Mutations in a minibinder directed at Chryseobacterium adenylate kinase

The target was adenylate kinase from Chryseobacterium: MFDNIYFLGGIHGSGKGNTAKKILSKSNLIHLEASKVLKWEYISNRENKKVDNITFTQDKLIVNLGKIVTNNNQFLLDGHYCLINKQEEIEKVPLETFIKINPISLSIKIDEPTKIKKRLEQRDSKFYDLDFLIHFQDEEVKYAKFLADYLKKPLFVLNKDLENLLKHIKDENPS

The starting design was a 67-residue minibinder: SRKEKIKDLKRRAEKVAEEFKKEGPKEEAIKELFKVAKEFVKITEEEGPSKEEIELGYMLIDLFDSL

The predicted pose of the binder on its target:
């Protein structure tokens, strides 16, 4: 159970990386990338069989956050609310994962789907279906709203609410 | 000191990264990567990593991913 994590989500191509940089430049938050946190045991050289036995991807995230998150710091956990499975279907990150993270607040970076499509096609040199991207971002937004309501935590829709998020972070960490 | 130890580990990891680029992941460079990672974990396991140490952890992860 953590008390010092701010969660940031948004689909690939949304501009989340640039928005994260803005947040970090104007705060004392330490950036955690969920994809890197999931791989943290690569550097341990030791894999506990008990840890391996509970290695659903989301359980691994919680275990590795426990190794990295310290009480004397504040963290921006950069991840996703929804993922694409092998069947190219949208899957929600389980509610239990967000209960265990217990973020101080949730934020989601969105952008115009046409801009997202352009960025992804340029990055990957392949076609992306616009209607799918619209749906995917809508599903992430709906789930982020559900999670914020369920956890009774504030939600910030970025970049519209960026100044409100920065004020929130400052108010939670008065100097 | 912990800060000096981490600075040394960073230098060694950067050298491994350079060797990977020039010659690919040769046995000697891979062994050094494992040594650096082992020492990194030993230093950071009690109190967890600082911001600088998390960044080193990411570099090490990227090197392991490249194997």
């Amino acid at each position: 159970m953590f008390d010092n994590i701010y969660f940031l989500g948004g689909i690939h191509g949304s501009g989340k990386g640039n928005t994260a940089k803005k947040i970090l430049s104007k705060s004392n938050l330490i950036h955690l990338e969920a994809s890197k946190v999931l791989k943290w045991e690569y550097i341990s050289n030791r894999e506990n069989k008990k840890v391996d036995n509970i290695t659903f991807t989301q359980d691994k995230l919680i275990v590795n956050l426990g190794k990295i998150v310290t009480n004397n710091n504040q963290f921006l956990l950069d991840g996703h609310y929804c993922l694409i499975n092998k069947q190219e279907e949208i899957e929600k990150v389980p509610l239990e994962t967000f209960i265990k993270i217990n973020p101080i607040s949730l934020s989601i970076k969105i952008d115009e789907p046409t801009k997202i499509k352009k960025r992804l096609e340029q990055r990957d040199s392949k076609f992306y279906d616009l209607d799918f991207l619209i749906h995917f971002q809508d599903e992430e937004v709906k789930y982020a709203k559900f999670l914020a309501d369920y956890l009774k935590k504030p939600l910030f829709v970025l970049n519209k609410d960026l100044e409100n998020l920065l004020k929130h972070i400052k108010d939670e960490n008065p100097s | 000191s912990r800060k000096e130890k981490i600075k040394d580990l960073k230098r060694r990891a950067e050298k491994v990264a350079e060797e990977f680029k020039k010659e690919g992941p040769k046995e000697e460079a891979i062994k050094e990567l494992f040594k650096v990672a082992k020492e990194f974990v030993k230093i950071t396991e009690e109190e967890g990593p600082s911001k600088e140490e998390i960044e080193l952890g990411y570099m090490l992860i990227d090197l392991f991913d490249s194997l």

The site centred on a helical stretch of the target from Lys36 to Arg46, flanked by strand residues Ile30 to Glu33 and by Ile68. The binder faced it with helices 2 and 3 and the loop between them. All structures and binding effects described here were computed, and none was measured. The starting sequence served as the first working design.

1. A37G removed the methyl group of binder Ala37, in helix 2, which rested against target Ile43. Predicted affinity decreased sharply, and the mutant could not be placed reliably on the target. Lost nonpolar contact or a more flexible helix may have been responsible.

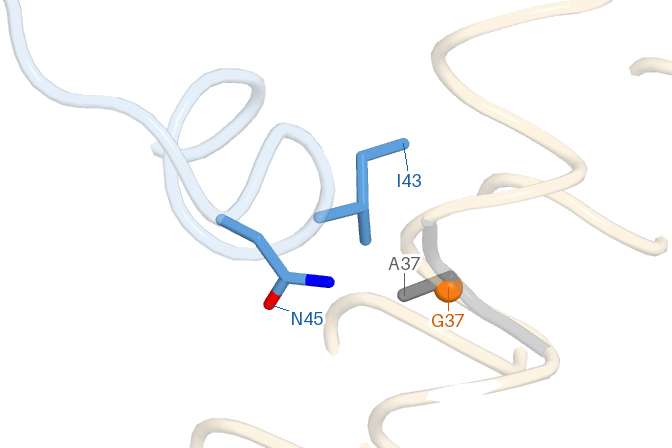
A37G overlaid on the earlier pose near target Ile43 and Asn45, with the old side chain gray, the new one orange and target residues blue. Dashes in these pictures mark polar contacts in a single prediction; the discussion ignores those that don't recur across predictions.

2. D65Y replaced binder Asp65, in helix 3, which lay against target Lys39 and formed a salt bridge with it. Computed binding went down, and the binding geometry became uncertain. Tyrosine lacks the negative charge that complements lysine, which probably contributed.

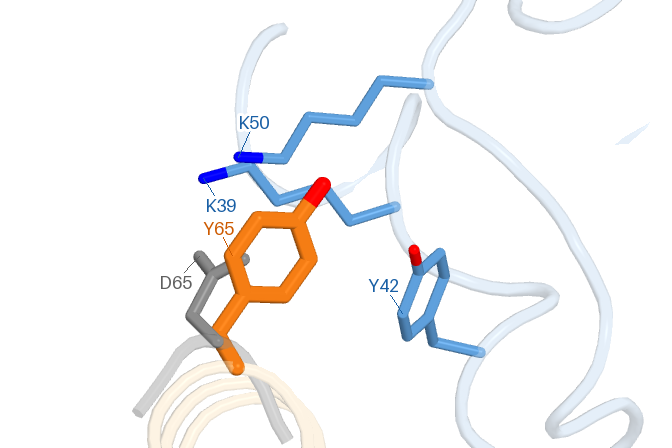
D65Y with target Lys39, Tyr42 and Lys50.

3. I61R altered binder Ile61, in helix 3, which nestled among target Lys36, Lys39 and Trp40. The mutation was predicted to diminish binding greatly. No dependable complex emerged; a long, positive side chain seemed ill suited to a snug nonpolar contact bordered by lysines.

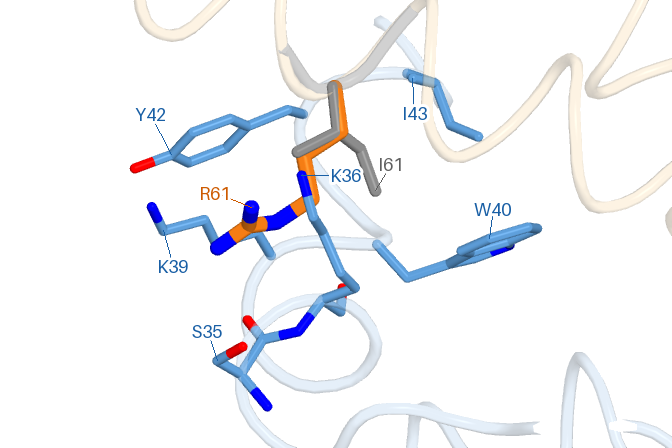
I61R overlaid on the earlier pose near target Lys36, Lys39 and Trp40.

4. I54P and D62T were made together in helix 3, where binder Ile54 touched target Leu32 and Ile68, and binder Asp62 formed a salt bridge with target Lys36. Predicted affinity fell steeply, leaving the pose unresolved. Proline can distort a helix and threonine cannot form a salt bridge, so either mutation could have been at fault.

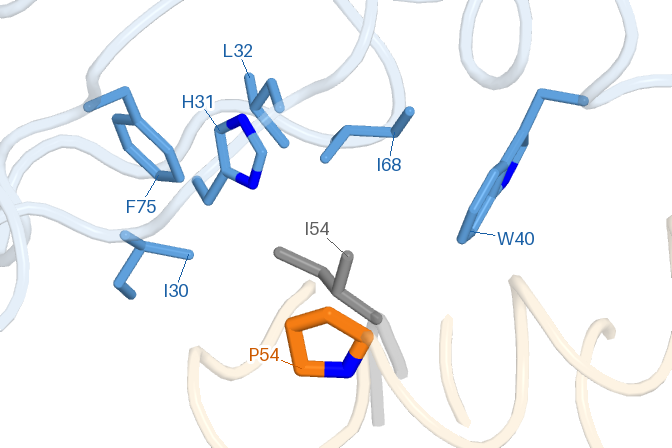
I54P overlaid on the earlier pose near target Leu32, Trp40 and Ile68.

5. P49L changed binder Pro49, a loop residue in contact with target Trp40 and Ile68. Computed binding stayed about level, and the mutation was not kept. Leucine retained both contacts and added a backbone hydrogen bond to Ile68. Elsewhere, gains such as binder Phe34 reaching target Arg46 may have been offset by losses, including the contacts of binder Ala37 and Phe64 with target Ile43.

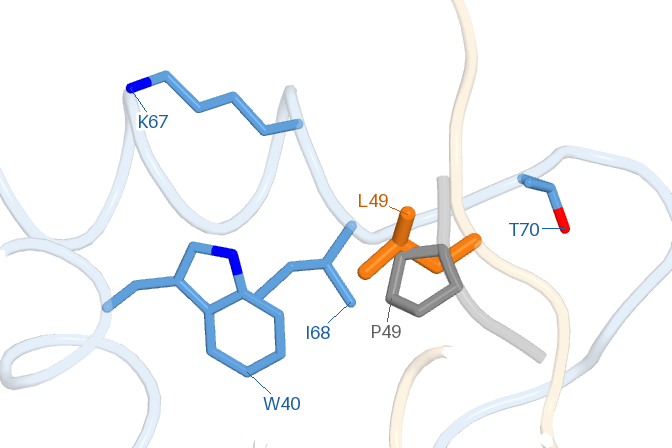
P49L with target Trp40, Lys67, Ile68 and Thr70.

6. E47Y and I54E combined mutations at binder Glu47, a loop residue that grazed target Thr70, and binder Ile54, which met target Leu32 and Ile68. The pair was predicted to diminish binding severely, and no trustworthy pose was obtained. Burying a carboxylate against aliphatic side chains would be costly, although the effect of the tyrosine could not be separated.

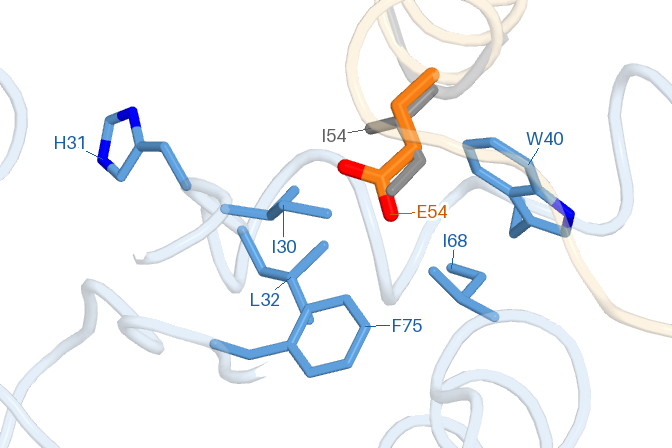
I54E overlaid on the earlier pose near target Leu32, Trp40 and Ile68.

7. F64N put a small amide in place of binder Phe64, whose ring in helix 3 lay against target Tyr42 and Ile43. Predicted affinity increased, and this mutant became the working design. Asn64 touched only Tyr42, while binder Ile61 gained contact with target Ile43 and binder Phe34 with target Arg46; binder Pro49 lost target Trp40. Removing the ring may have let the helices settle more favorably around Ile43.

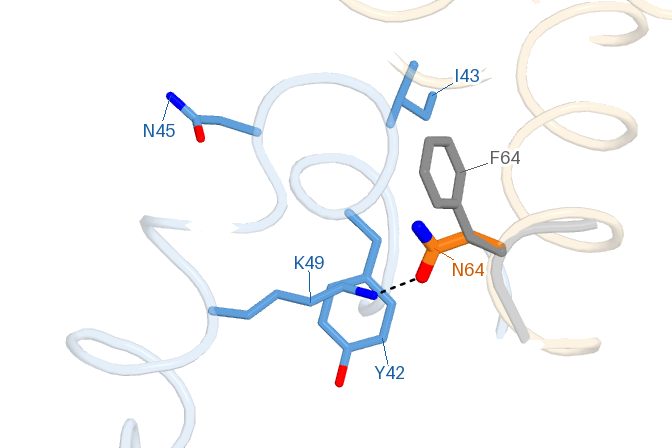
F64N with target Tyr42, Ile43, Asn45 and Lys49.

8. F34W enlarged binder Phe34, in helix 2, which now leaned on target Arg46. Predicted affinity was essentially unchanged, so phenylalanine stayed. Tryptophan made the same contact, suggesting that either ring could accommodate the arginine and that extra area added little.

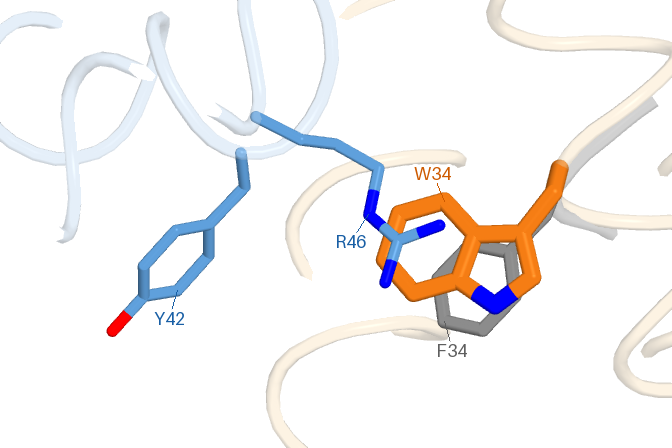
F34W with target Tyr42 and Arg46.

9. I61F and D65N changed binder Ile61, which touched target Lys36, Lys39, Trp40 and Ile43, and binder Asp65, the salt-bridge partner of target Lys39. Computed binding went down markedly, with no well-defined arrangement of the complex. Crowding by the ring, loss of the charge, or both could have accounted for this.

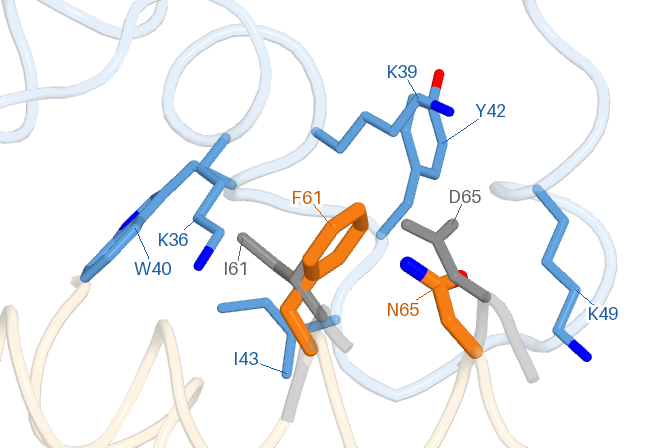
I61F and D65N with target Lys36, Lys39, Trp40 and Ile43.

10. A37G was tested again, now alongside Asn64, at the binder alanine that had contacted target Ile43. This time it was predicted to boost binding, and it was carried forward. Gly37 only brushed target Ile43 and Ser44, but binder Asn64 gained a hydrogen bond to the backbone of target Tyr42. The two A37G mutants differed only at position 64, so the value of glycine depended on that residue, perhaps because it allowed a closer approach that asparagine could exploit.

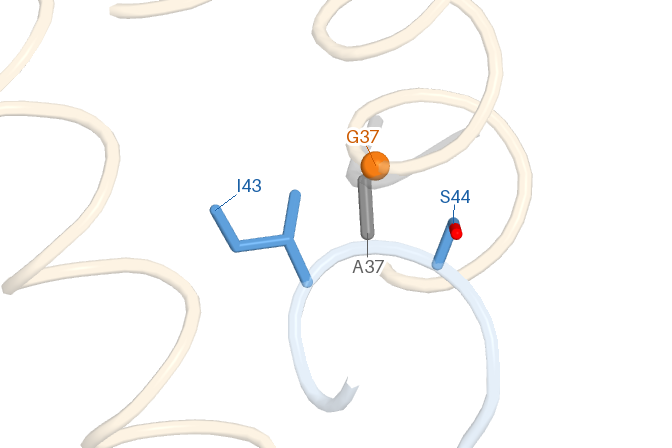
A37G with target Ile43 and Ser44.

11. G48A and I61Q altered binder Gly48, at the fringe of target Lys67 and Thr70, and binder Ile61, which by then contacted target Lys36, Lys39, Trp40, Tyr42 and Ile43. There was a large decrease in predicted affinity. Ala48 remained peripheral, and Gln61 hydrogen-bonded to the Lys36 backbone but lost Trp40 and Tyr42. Binder Asn64 gained a hydrogen bond to the Ile43 backbone while losing its packing with Tyr42, and binder Val41 left target Ser44. The new polar bonds apparently did not repay the lost packing, though alanine may also have strained the loop.

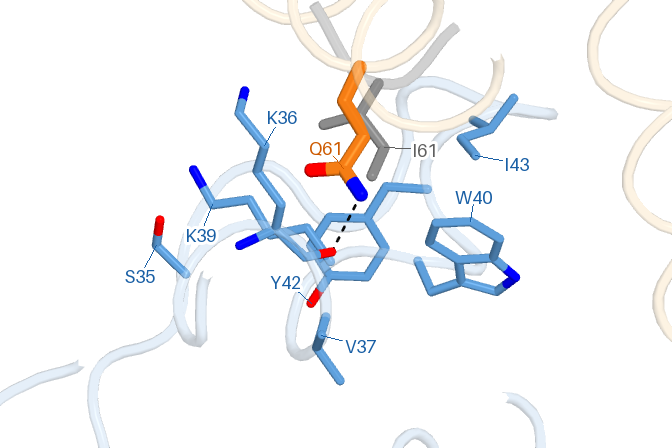
I61Q with target Lys36, Lys39, Trp40, Tyr42 and Ile43.

12. K51F replaced binder Lys51, which lay along target Ile30 near the start of helix 3. Computed binding dropped substantially. The ring scarcely reached Ile30, although binder Pro49 regained target Trp40. A flexible, charged side chain may have suited this edge of the interface better than a rigid, nonpolar one.

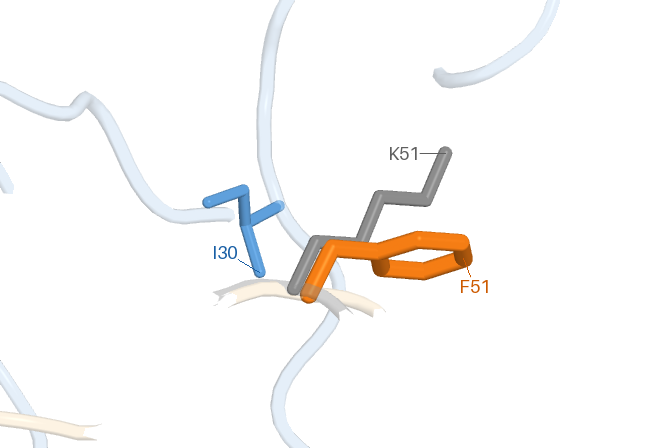
K51F with target Ile30.

13. P49F introduced a ring at binder Pro49, whose remaining partner was target Ile68. Predicted affinity decreased. Phe49 reached target Trp40, Lys67 and Ile68 and made a backbone hydrogen bond to Ile68, but binder Phe34 lost target Arg46, and binder Val41 lost target Ile43 and Ser44. Bulk beyond that of leucine may have levered helix 2 away from the target.

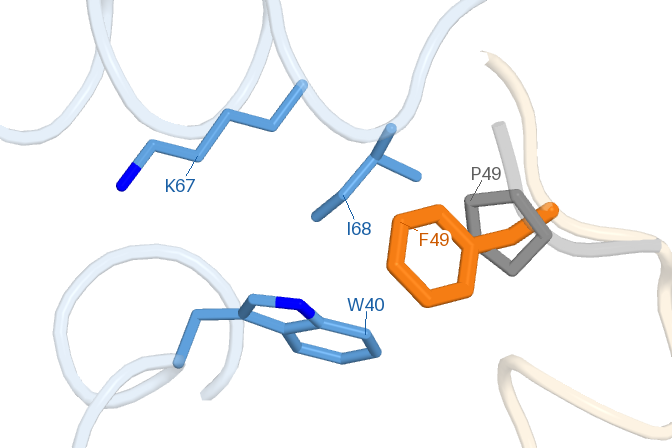
P49F with target Trp40, Lys67 and Ile68.

14. K51R exchanged binder Lys51, the neighbor of target Ile30, for another basic residue. No appreciable change in binding was predicted, and lysine was retained. Arginine preserved the Ile30 contact and added a hydrogen bond to the backbone of target Asn28, which may have been too exposed to water to add much.

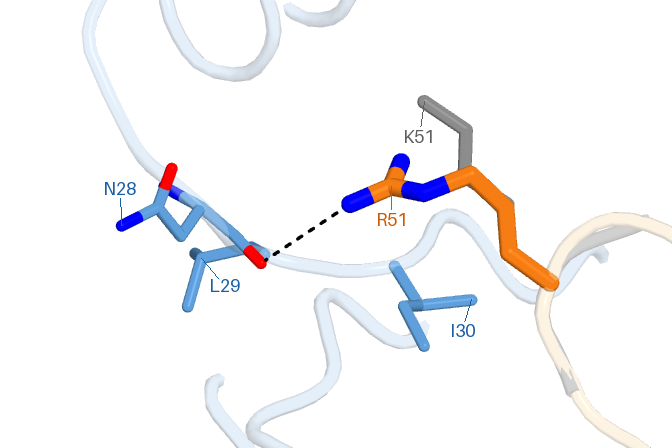
K51R with target Asn28, Leu29 and Ile30.

15. I61Y placed a phenol at binder Ile61, amid target Lys36, Lys39, Trp40, Tyr42 and Ile43. Computed binding went down sharply, and the mutant had no reliable docked position. Together with the arginine, phenylalanine and glutamine mutants, this suggested a space fitted to a compact, branched, nonpolar side chain.

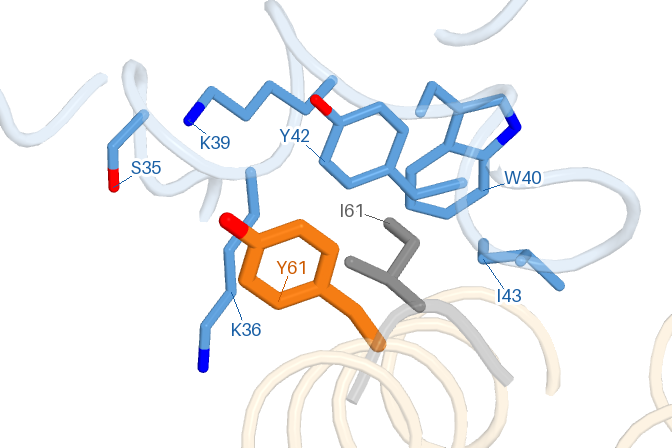
I61Y overlaid on the earlier pose near target Lys36, Lys39, Trp40 and Ile43.

16. K51L substituted an aliphatic residue for binder Lys51, beside target Ile30. The mutation was predicted to diminish binding. Leucine still touched Ile30, so the contacts did not explain the decrease. The series at this position pointed to a preference for a long side chain with a positive tip.

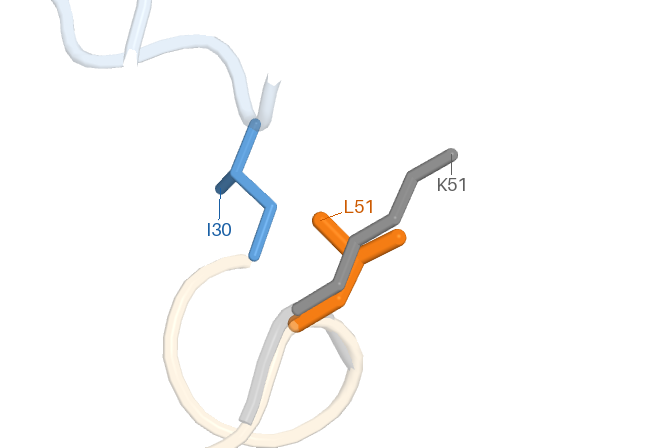
K51L with target Ile30.

17. V41H and L60M changed binder Val41, in helix 2 against target Ile43 and Ser44, and binder Leu60, in helix 3 against target Ile43. Computed binding went up, and both mutations entered the working design. His41 kept valine's partners, extended to target Trp40 and Glu41, and hydrogen-bonded to Ser44 and the Trp40 backbone. Met60 maintained the Ile43 contact, while binder Asn64 lost its packing with target Tyr42 but kept its hydrogen bond. Histidine's mix of packing and polar bonding offered a plausible explanation, but neither mutation was tested alone.

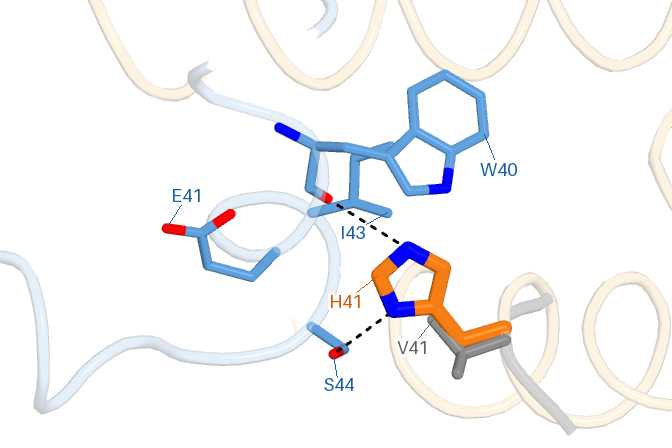
V41H with target Trp40, Glu41, Ile43 and Ser44.

18. N64D and D65Q moved a negative charge along helix 3, where binder Asn64 hydrogen-bonded to the backbone of target Tyr42 and binder Asp65 paired with target Lys39. Predicted affinity decreased greatly. Asp64 formed a salt bridge with target Lys49 in place of the hydrogen bond, and Gln65 merely touched Lys39. Binder Phe34 also lost contact with target Ser44 and Asn45, and binder His41 its packing with Ser44. The new ion pair apparently could not replace the original interactions, though the share of each mutation was unknown.

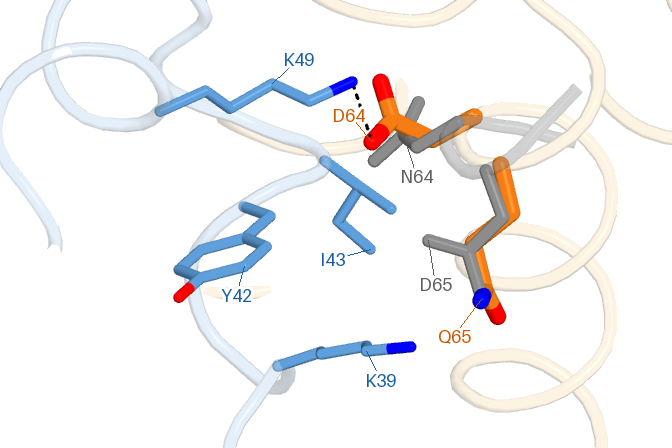
N64D and D65Q with target Lys39, Tyr42, Ile43 and Lys49.

The best design was mutant 17, which carried A37G, V41H, L60M and F64N. It had a confidently modelled interface and was predicted to bind far better than the starting design: SRKEKIKDLKRRAEKVAEEFKKEGPKEEAIKELFKVGKEFHKITEEEGPSKEEIELGYMMIDLNDSL

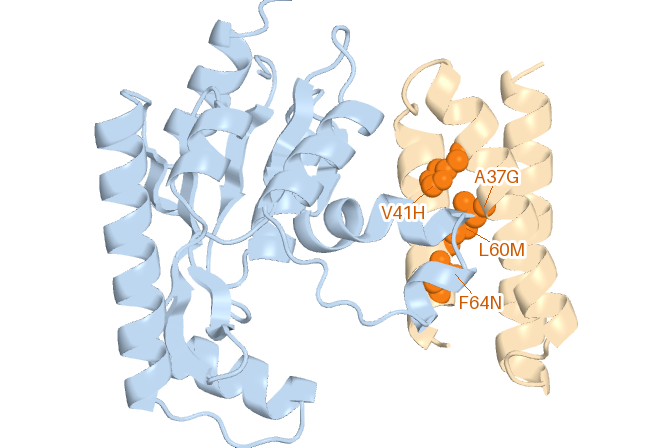
The final complex, with the target pale blue, the binder pale orange and the side chains that differ from the start as orange spheres.

Overall, the predictions favored a closely fitted nonpolar core, with binder Phe40, Met60 and Ile61 around target Trp40 and Ile43, binder Tyr58 against target Lys36 and Trp40 and hydrogen-bonded to the Glu33 backbone, and binder Ile54 against target Leu32 and Ile68. Around this core they favored acids at binder positions 62 and 65, facing target Lys36 and Lys39, lysine or arginine at 51 beside target Ile30, and an aromatic ring at 34 against target Arg46, which also paired with binder Glu27. The end of the target helix was best matched by neutral hydrogen-bonding residues, namely binder Asn64 and His41, the latter tested only with Met60. Glycine at binder position 37 was favored with Asn64 but not with Phe64.

The predictions argued against aromatic, polar or charged replacements for binder Ile61, nonpolar residues at 51, phenylalanine at 49 and loss of the acid at 65. Proline or glutamate at 54 was also disfavored, although each was tested only in a double mutant. Added local contacts gave no predicted benefit when they came at the expense of the fit around target Ile43.